An asparagine interrupts a stripe of leucines along a long helix of the target, a TetR family transcriptional regulator from Burkholderiales. Its polar amide can form hydrogen bonds, whereas the leucines offer only nonpolar surface.

Target sequence: MSKSLDTAKRISLAFTKLKRDLGPQGKAPSISEVARLAGVSHTLIHTKYPEIAEQIRVARGRGAKQRLEKQRDDLKTTLDRSAELRNDLKEIKRINGRLASENARLTLLVKRLEKEVAVLEAGVRPLRPRTSQDGPGSNL

Starting binder, a helical miniprotein of 81 residues: SEEADKIWFEKLEKLIKKLEKLEAKEPKSRKEAIKVLKEIIEVLKEIKKLISSKEFRNAIEANRIYAKLYFPKEYEKLKKA

Computed backbone of the complex, before any changes:
């Protein structure tokens, strides 16, 4: 069916093709997958081509390690970003609470000043310079 | 966008500066004092409307830099944590 030189080439080409096809996901092919694509038995690769079998096994171990290391790095990045976002949200919520308190203060100040204007318009009492110390600029 | 959010903080800064100018006036008549107080009331109402708006609160949440400008005590606590 095939010469031994042609068979070794077929196995190596199958390995290279599968590495290329599976590489974006970081997976390396198994000996069984290479055998299937090359049209040979798993046993043939083990017994007659042990050097190629070892190359496949080493690549698979390196691929698994690389995928694990990438997954750990990705997780750490995600956790760091998540922690940063939580701190930002906590501070924004605190600032929003301060805005609500300032709104309440402004409401009371406006009501007080409206009463002073009404008193002045009616001519009941003289002007007093009280507004400059109660403005929002003094507390922001 | 960040530029659009900056417009809301710039509106607040302009209103505070206008308030400071009104507070610095020394009215010389009852009529002038009433006018200045009414202008101060209107600026305070505009500030209240601005800080209560959804758009301003969204700008605060999206842009921490402007929190430093307008709420420096809260920003300094964040830097120390």
């Amino acid at each position: 069916m095939s010469k031994s030189l042609d068979t070794a080439k077929r196995i190596s080409l199958a390995f290279t093709k599968l590495k290329r096809d599976l590489g974006p996901q970081g997976k390396a092919p198994s000996i069984s997958e290479v055998a299937r694509l090359a049209g040979v038995s798993h046993t043939l690769i083990h017994t007659k081509y042990p050097e190629i079998a070892e190359q496949i096994r080493v690549a698979r171990g390196r691929g698994a390690k690389q995928r694990l290391e990438k997954q750990r790095d990705d997780l750490k990045t995600t956790l760091d970003r998540s922690a940063e976002l939580r701190n930002d949200l906590k501070e924004i919520k605190r600032i929003n609470g301060r805005l609500a308190s300032e709104n309440a203060r402004l409401t009371l100040l406006v009501k007080r000043l409206e009463k002073e204007v009404a008193v002045l318009e009616a001519g009941v009492r003289p002007l007093r310079p009280r507004t400059s110390q109660d403005g929002p600029g003094s507390n922001l | 966008s960040e530029e659009a959010d900056k417009i809301w903080f710039e509106k607040l800064e302009k209103l505070i500066k206008k308030l400071e100018k009104l507070e610095a006036k020394e009215p010389k008549s009852r009529k002038e004092a009433i006018k200045v107080l009414k202008e101060i009331i209107e600026v305070l109402k505009e500030i209240k409307k601005l800080i209560s708006s959804k758009e301003f609160r969204n700008a605060i949440e999206a842009n921490r830099i402007y929190a430093k400008l307008y709420f420096p005590k809260e920003y300094e606590k964040l830097k120390k944590a």

That asparagine is the target's Asn103. All structures and outcomes here come from a prediction model, and nothing is measured in the laboratory. Each round mutates the parent sequence, meaning the best design so far. At the outset, the model cannot place the binder on the target with confidence.

## Round 1: Lys38

Leucine in place of Lys38, on the binder's second helix, underperforms in silico. The mutation trades a positive charge for a nonpolar side chain, but neither version docks reliably, so contacts cannot explain the loss. Lys38 stays.

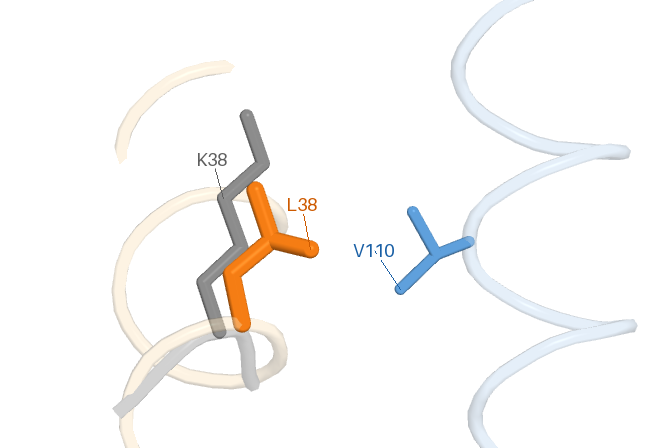
Leucine in place of Lys38 near the target's Val110, with the old binder overlaid on the new pose and the old side chain in gray, the new in orange and target residues in blue. In every panel, a dashed line is a polar contact in that particular model; only those that persist from model to model count as bonds in the text.

## Round 2: Ile51

Leucine in place of Ile51, also on the second helix, leaves predicted affinity about the same. The two side chains differ only in where they branch, and the binder's placement remains uncertain. The parent sequence is unchanged.

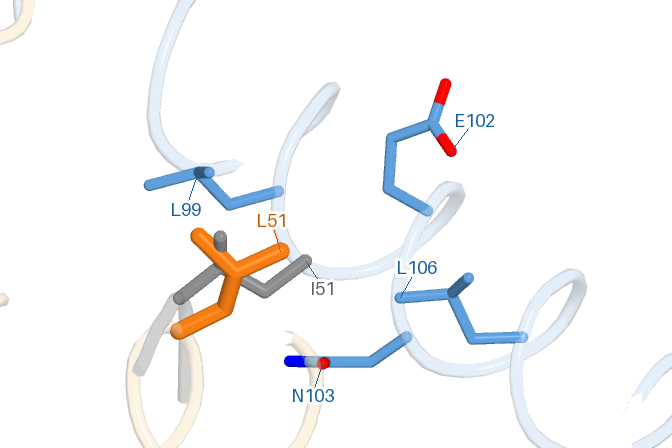
Leucine in place of Ile51, with the target's Leu99, Glu102, Asn103 and Leu106.

## Round 3: Ile34

Tryptophan in place of Ile34 is expected to reduce affinity and is dropped. A large indole ring may fit poorly at this early position in the second helix, though there is no dependable pose in which to check.

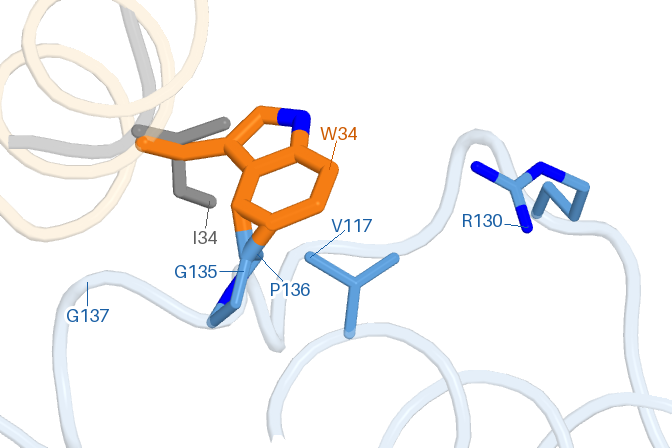
Tryptophan in place of Ile34 with the target's Val117, Arg130 and Pro136, the old binder overlaid on the new pose.

## Round 4: Glu23

Tyrosine in place of Glu23, on the first helix, makes no appreciable difference in silico. Exchanging an acid for an aromatic ring gives the binder no settled position, and the glutamate remains.

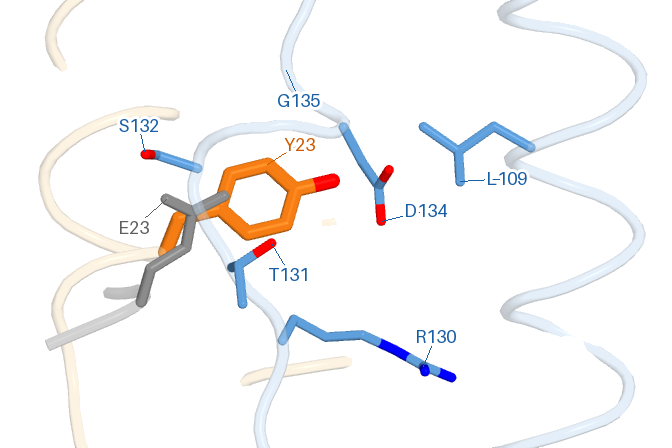
Tyrosine in place of Glu23, with the target's Leu109, Arg130 and Thr131.

## Round 5: Leu44

Valine in place of Leu44 is predicted to be neutral. It shortens a nonpolar side chain in the middle of the second helix, with docking unresolved before and after. Leucine is retained.

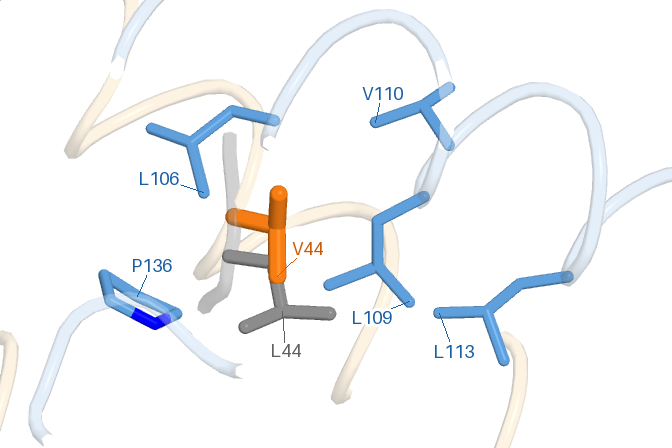
Valine in place of Leu44, with the target's Leu106, Leu109, Val110 and Leu113.

## Round 6: Ile41

Arginine in place of Ile41 brings a predicted loss and is set aside. A long, charged side chain would be costly if this part of the second helix needs burial, but without a reliable pose that is conjecture.

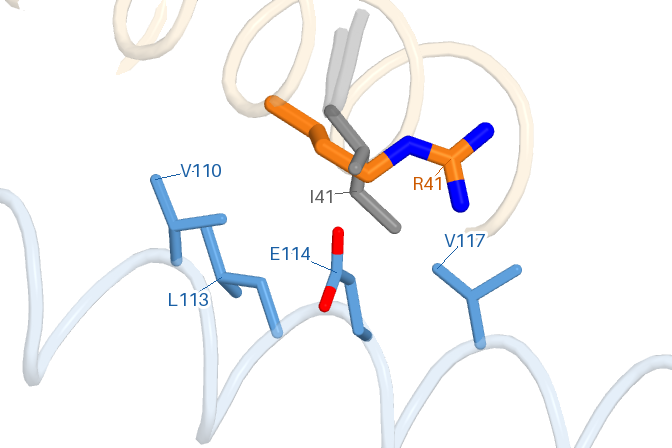
Arginine in place of Ile41, with the target's Val110, Leu113, Glu114 and Val117.

## Round 7: Glu61

Phenylalanine in place of Glu61 outperforms the parent sequence in silico. The binder now docks with confidence, and the new ring, toward the far end of the second helix, rests on the target's Ile92, Ile95 and Asn96. A carboxylate is expensive to strip of water beside isoleucines, whereas a phenyl ring can cover them, which plausibly explains the gain. Phe61 enters the parent sequence.

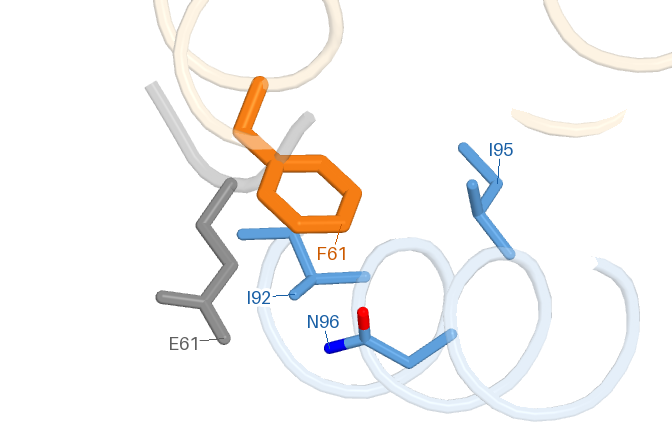
Phenylalanine in place of Glu61, with the target's Ile92, Ile95 and Asn96.

## Round 8: Arg30 and Leu37

Methionine in place of Arg30, together with glycine in place of Leu37, produces a large predicted loss. In the parent sequence, Arg30 lies against the target's Val124 and Leu37 against its Val117; the mutant has no reliable placement. Glycine removes a packing side chain and tends to destabilize helices, making it the likelier culprit, but the mutations are not separated. Both are discarded.

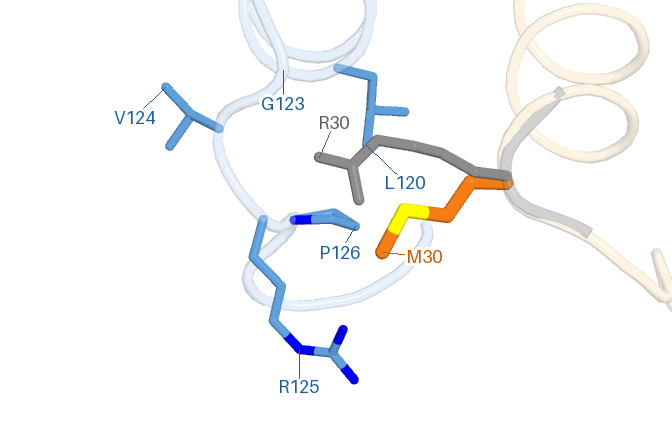
Methionine in place of Arg30, overlaid on the earlier pose with the target's Leu120, Gly123 and Val124.

## Round 9: Arg64

With lysine in place of Arg64, the binder is about as likely to bind, by the model. The arginine, late in the second helix, forms a salt bridge with the target's Asp88. Lysine preserves it and also reaches the target's Glu91. Either positive side chain seems adequate here, perhaps because exposed salt bridges add little in competition with water. Arg64 stays.

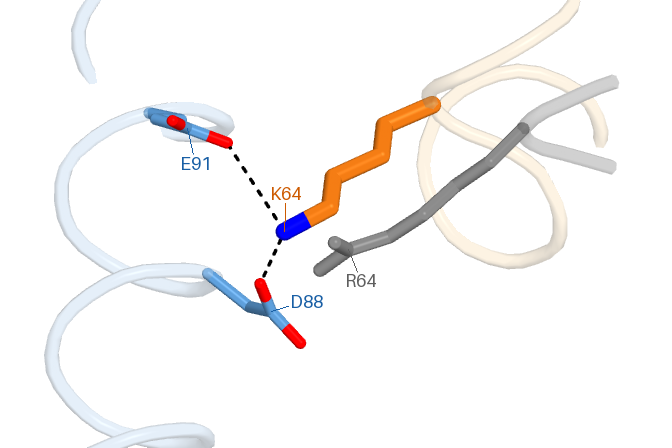
Lysine in place of Arg64, with the target's Asp88 and Glu91.

## Round 10: Glu23, Ile51 and Phe61

Serine in place of Glu23, lysine in place of Ile51 and leucine in place of Phe61 are together expected to reduce affinity sharply. The model can no longer place the binder. Glu23 has no lasting target contact to lose, but Ile51 leans on the target's Glu102, and Phe61 covers its Ile92, Ile95 and Asn96. The new charge at 51, the smaller side chain at 61, or both could be responsible. None is kept.

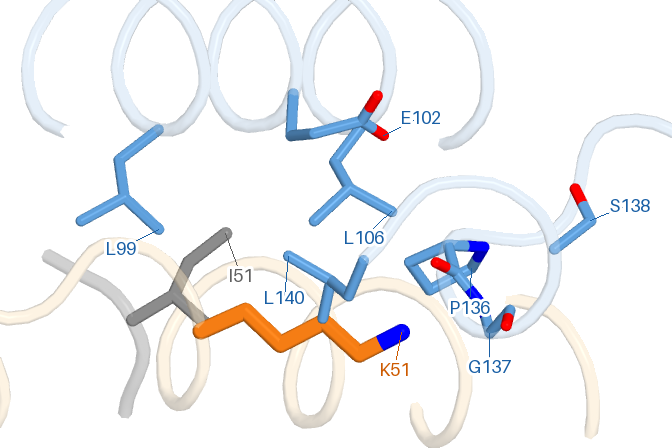
Lysine in place of Ile51, overlaid on the earlier pose with the target's Leu99, Glu102 and Leu106.

## Round 11: Glu23 and Ala33

Lysine in place of Glu23 and lysine in place of Ala33 give a predicted gain. Position 23 still makes no persistent contact. Near the start of the second helix, Lys33 reaches the target's Leu120, which the short alanine does not, and the binder's Arg30 now meets that leucine too. Meanwhile, the binder's Arg57 and Leu78 leave the target's Leu99 and Glu91, respectively.

Lysine's hydrocarbon stem can pack while its charged tip stays in water, and added positive charge may suit the target's nearby glutamates. Neither mutation can be credited alone, and both join the parent sequence.

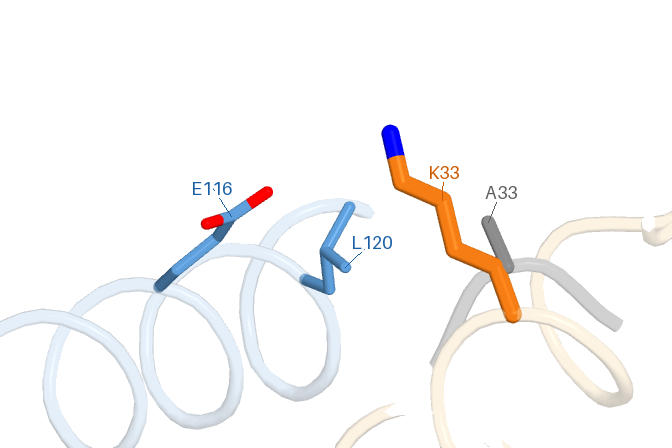
Lysine in place of Ala33, with the target's Glu116 and Leu120.

## Round 12: Ile34, Ile41 and Ile51

Methionine in place of Ile34, histidine in place of Ile41 and threonine in place of Ile51 underperform badly in silico. In the parent sequence, Ile34 sits on the target's Leu120 and Glu121, Ile41 on its Leu113 and Glu114, and Ile51 on its Glu102. The mutant's docking becomes uncertain. Histidine and threonine make this helix face more polar, which probably weakens its packing, although the damage cannot be apportioned. The isoleucines remain.

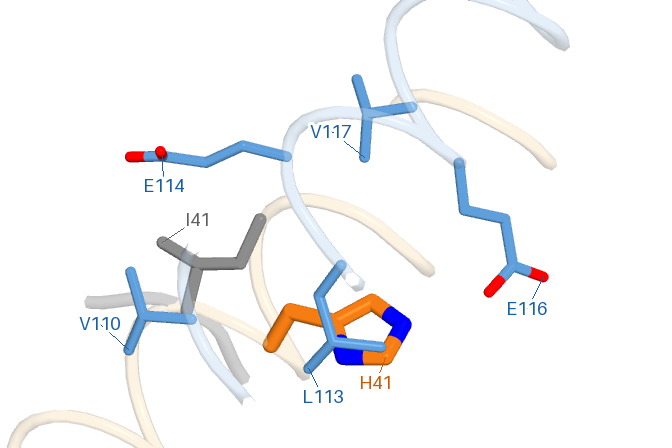
Histidine in place of Ile41, overlaid on the earlier pose with the target's Val110, Leu113, Glu114 and Val117.

## Round 13: Ile41, Ile51 and Leu78

Tryptophan in place of Ile41, phenylalanine in place of Ile51 and glycine in place of Leu78 make the binder far less likely to bind, by the model. No trustworthy pose survives. The rings replace side chains that touch the target's Leu113, Glu114 and Glu102, and either could crowd the interface. Leu78 has no regular target contact, but glycine could loosen the binder's third helix. The set is rejected with the cause unresolved.

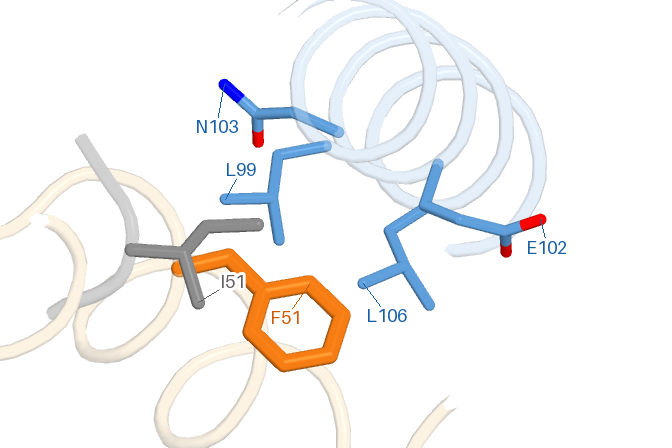
Phenylalanine in place of Ile51, with the target's Leu99, Glu102, Asn103 and Leu106.

## Round 14: Ile41

Tyrosine in place of Ile41 causes a large predicted loss on its own. The isoleucine's fit against the target's Leu113 and Glu114 gives way to an unsettled complex. Arginine, histidine, tryptophan and tyrosine have now all appeared here in designs that underperform, arginine and tyrosine as single mutations. The position seems to call for a compact aliphatic side chain, and Ile41 stays.

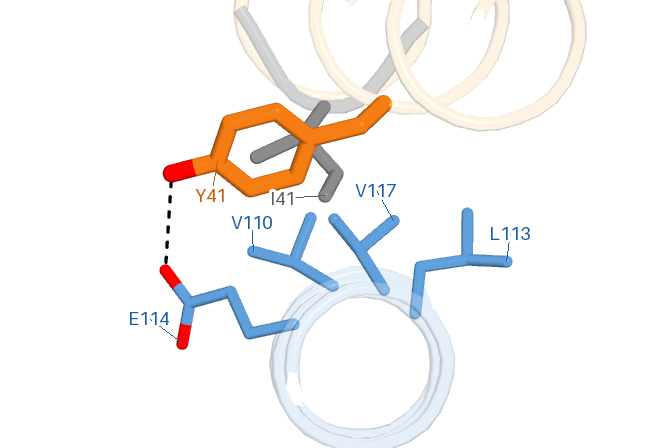
Tyrosine in place of Ile41, with the target's Val110, Leu113, Glu114 and Val117.

## Round 15: Arg30

Glutamine in place of Arg30 has little effect on predicted affinity. It keeps arginine's contact with the target's Leu120 but loses that with Val124. Elsewhere, the binder's Lys48 gains a hydrogen bond to the target's Asn103, and Arg57 returns to the target's Leu99. A positive charge appears dispensable at this edge of the interface, but with no gain the parent sequence stands.

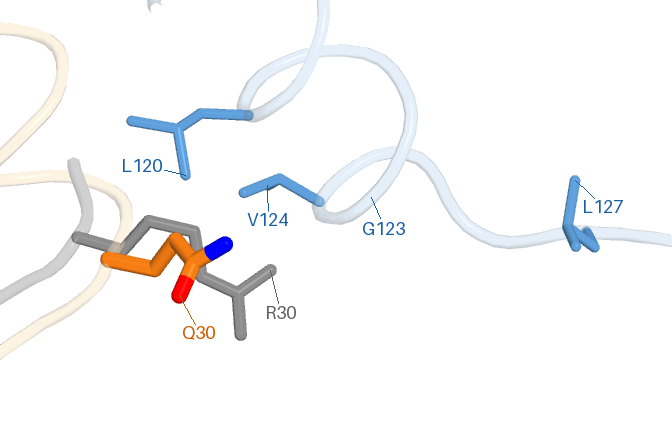
Glutamine in place of Arg30, with the target's Leu120, Gly123, Val124 and Leu127.

## Round 16: Lys48, Ile51 and Phe71

Isoleucine in place of Lys48, phenylalanine in place of Ile51 and asparagine in place of Phe71 are expected to enhance affinity. The pose shifts. Where Lys48 lies across the target's Asn103, Leu106 and Thr107, Ile48 keeps Asn103 and Leu106 and adds a backbone hydrogen bond with the asparagine. Ile51 touches only the target's Glu102, whereas Phe51 also spreads over Leu99, Asn103 and Leu106. Position 71, in a loop, stays clear of the target. The binder's Arg64 gains packing and a salt bridge with the target's Glu91, while Phe61 loses touch with its Asn96.

Better nonpolar coverage around Asn103 is a plausible explanation, though no mutation is isolated. Phe51 also appears in round 13, whose loss may therefore stem from the accompanying mutations. All three are carried forward.

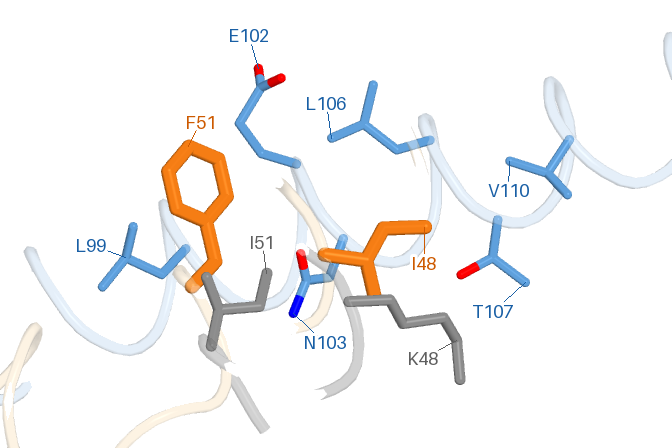
Phenylalanine in place of Ile51 and isoleucine in place of Lys48, with the target's Leu99, Glu102, Asn103, Leu106 and Thr107.

## Round 17: Leu37, Ile48 and Phe56

Phenylalanine in place of Leu37, glutamate in place of Ile48 and alanine in place of Phe56 underperform by a wide margin in silico. The binder still docks. Phe37 retains leucine's contacts with the target's Glu116 and Val117 and adds Leu120, but the binder's Lys33 loses a salt bridge it has formed with Glu116. Glu48 still touches the target's Leu106 and hydrogen-bonds to Thr107, yet both it and Phe51 part from Asn103. Ala56, like Phe56, meets the target's Leu99, and Arg57 gains contact with its Ile92.

A charge beside Leu106 and the disengagement from Asn103 may outweigh the new contacts, though any of the mutations could contribute. None is adopted.

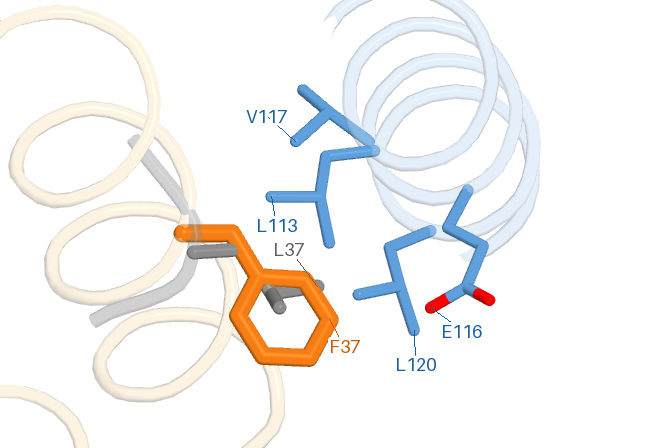
Phenylalanine in place of Leu37, with the target's Leu113, Glu116, Val117 and Leu120.

## Round 18: Glu55

Methionine in place of Glu55 makes the binder more likely to bind, by the model. The glutamate, on the second helix, has no stable partner on the target. Methionine settles against the target's Asn96, Leu99 and Ala100 and makes a backbone hydrogen bond with Asn96. Its flexible, uncharged side chain probably suits the space beside the small alanine.

The pose moves as well. The binder's Lys54 meets the target's Leu99, and Asn58 packs against its Ile92 and hydrogen-bonds to Asn96. In exchange, Ile60 leaves the target's Ile95 and Arg64 leaves its Glu91. Met55 becomes part of the parent sequence.

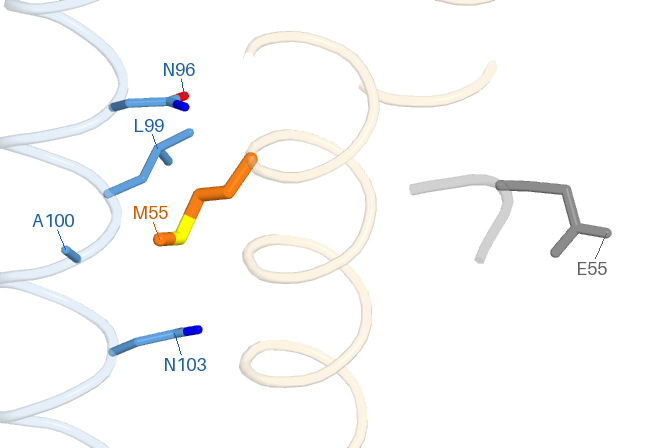
Methionine in place of Glu55 with the target's Asn96, Leu99, Ala100 and Asn103, the old binder overlaid on the new pose.

## Round 19: Ile34 and Ala62

Valine in place of Ile34 and isoleucine in place of Ala62 yield no clear predicted change. Valine preserves the contacts with the target's Leu120 and Glu121. Ala62 only grazes the target's Leu89 and Ile92, whereas Ile62 packs against both and against Lys93. The added contact brings no net benefit, either because both mutations matter little or because they cancel. Neither is kept.

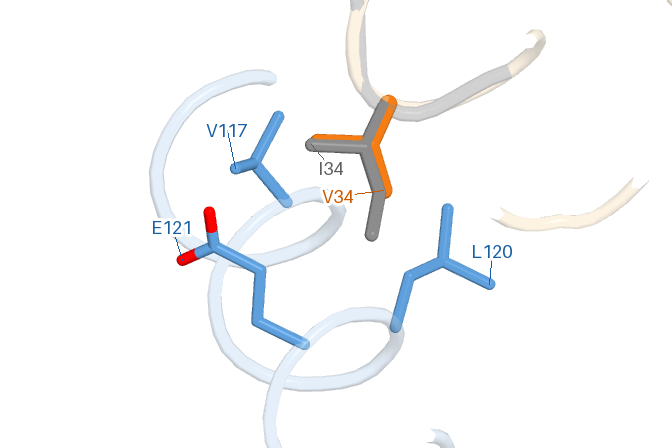
Valine in place of Ile34, with the target's Val117, Leu120 and Glu121.

## What the predictions favor

The best design is the one from round 18, which far outperforms the starting binder in silico and has a confidently modelled interface. It carries Lys23, Lys33, Ile48, Phe51, Met55, Phe61 and Asn71.

Final sequence: SEEADKIWFEKLEKLIKKLEKLKAKEPKSRKEKIKVLKEIIEVLKEIIKLFSSKMFRNAIFANRIYAKLYNPKEYEKLKKA

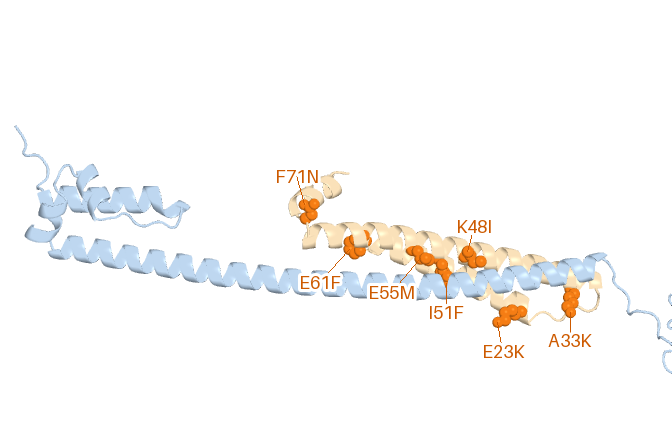
The whole final complex, with the target in pale blue, the binder in pale orange and side chains that differ from the start as orange spheres.

The predictions favor a long binder helix laid along the target's nonpolar stripe, from Leu85 to Leu120. The best-supported choices are phenylalanine at binder position 61 against the target's Ile92, methionine at 55 against its Leu99 and Ala100, and isoleucine at 41 against its Leu113. Ile48 and Phe51 cover the surface around the target's Leu106, though their support comes from a combined change. Aliphatic side chains at binder positions 34, 37, 44, 47, 65 and 69 complete the stripe.

The target's asparagines have hydrogen-bond partners in the model: the binder's Ile48 and Ser52 for Asn103, and Met55 and Asn58 for Asn96. Along the rim, the binder's Lys33, Lys38 and Lys45 pair with the target's Glu116, Glu121 and Glu114, respectively.

The model disfavors glutamate at binder positions 55 and 61, large or polar replacements at 41, and tryptophan at 34. Combinations that put glycine at 37, glutamate at 48, or lysine or threonine at 51 also fare poorly. Overall, the predictions favor a well-fitted nonpolar face, with charges kept to its edges.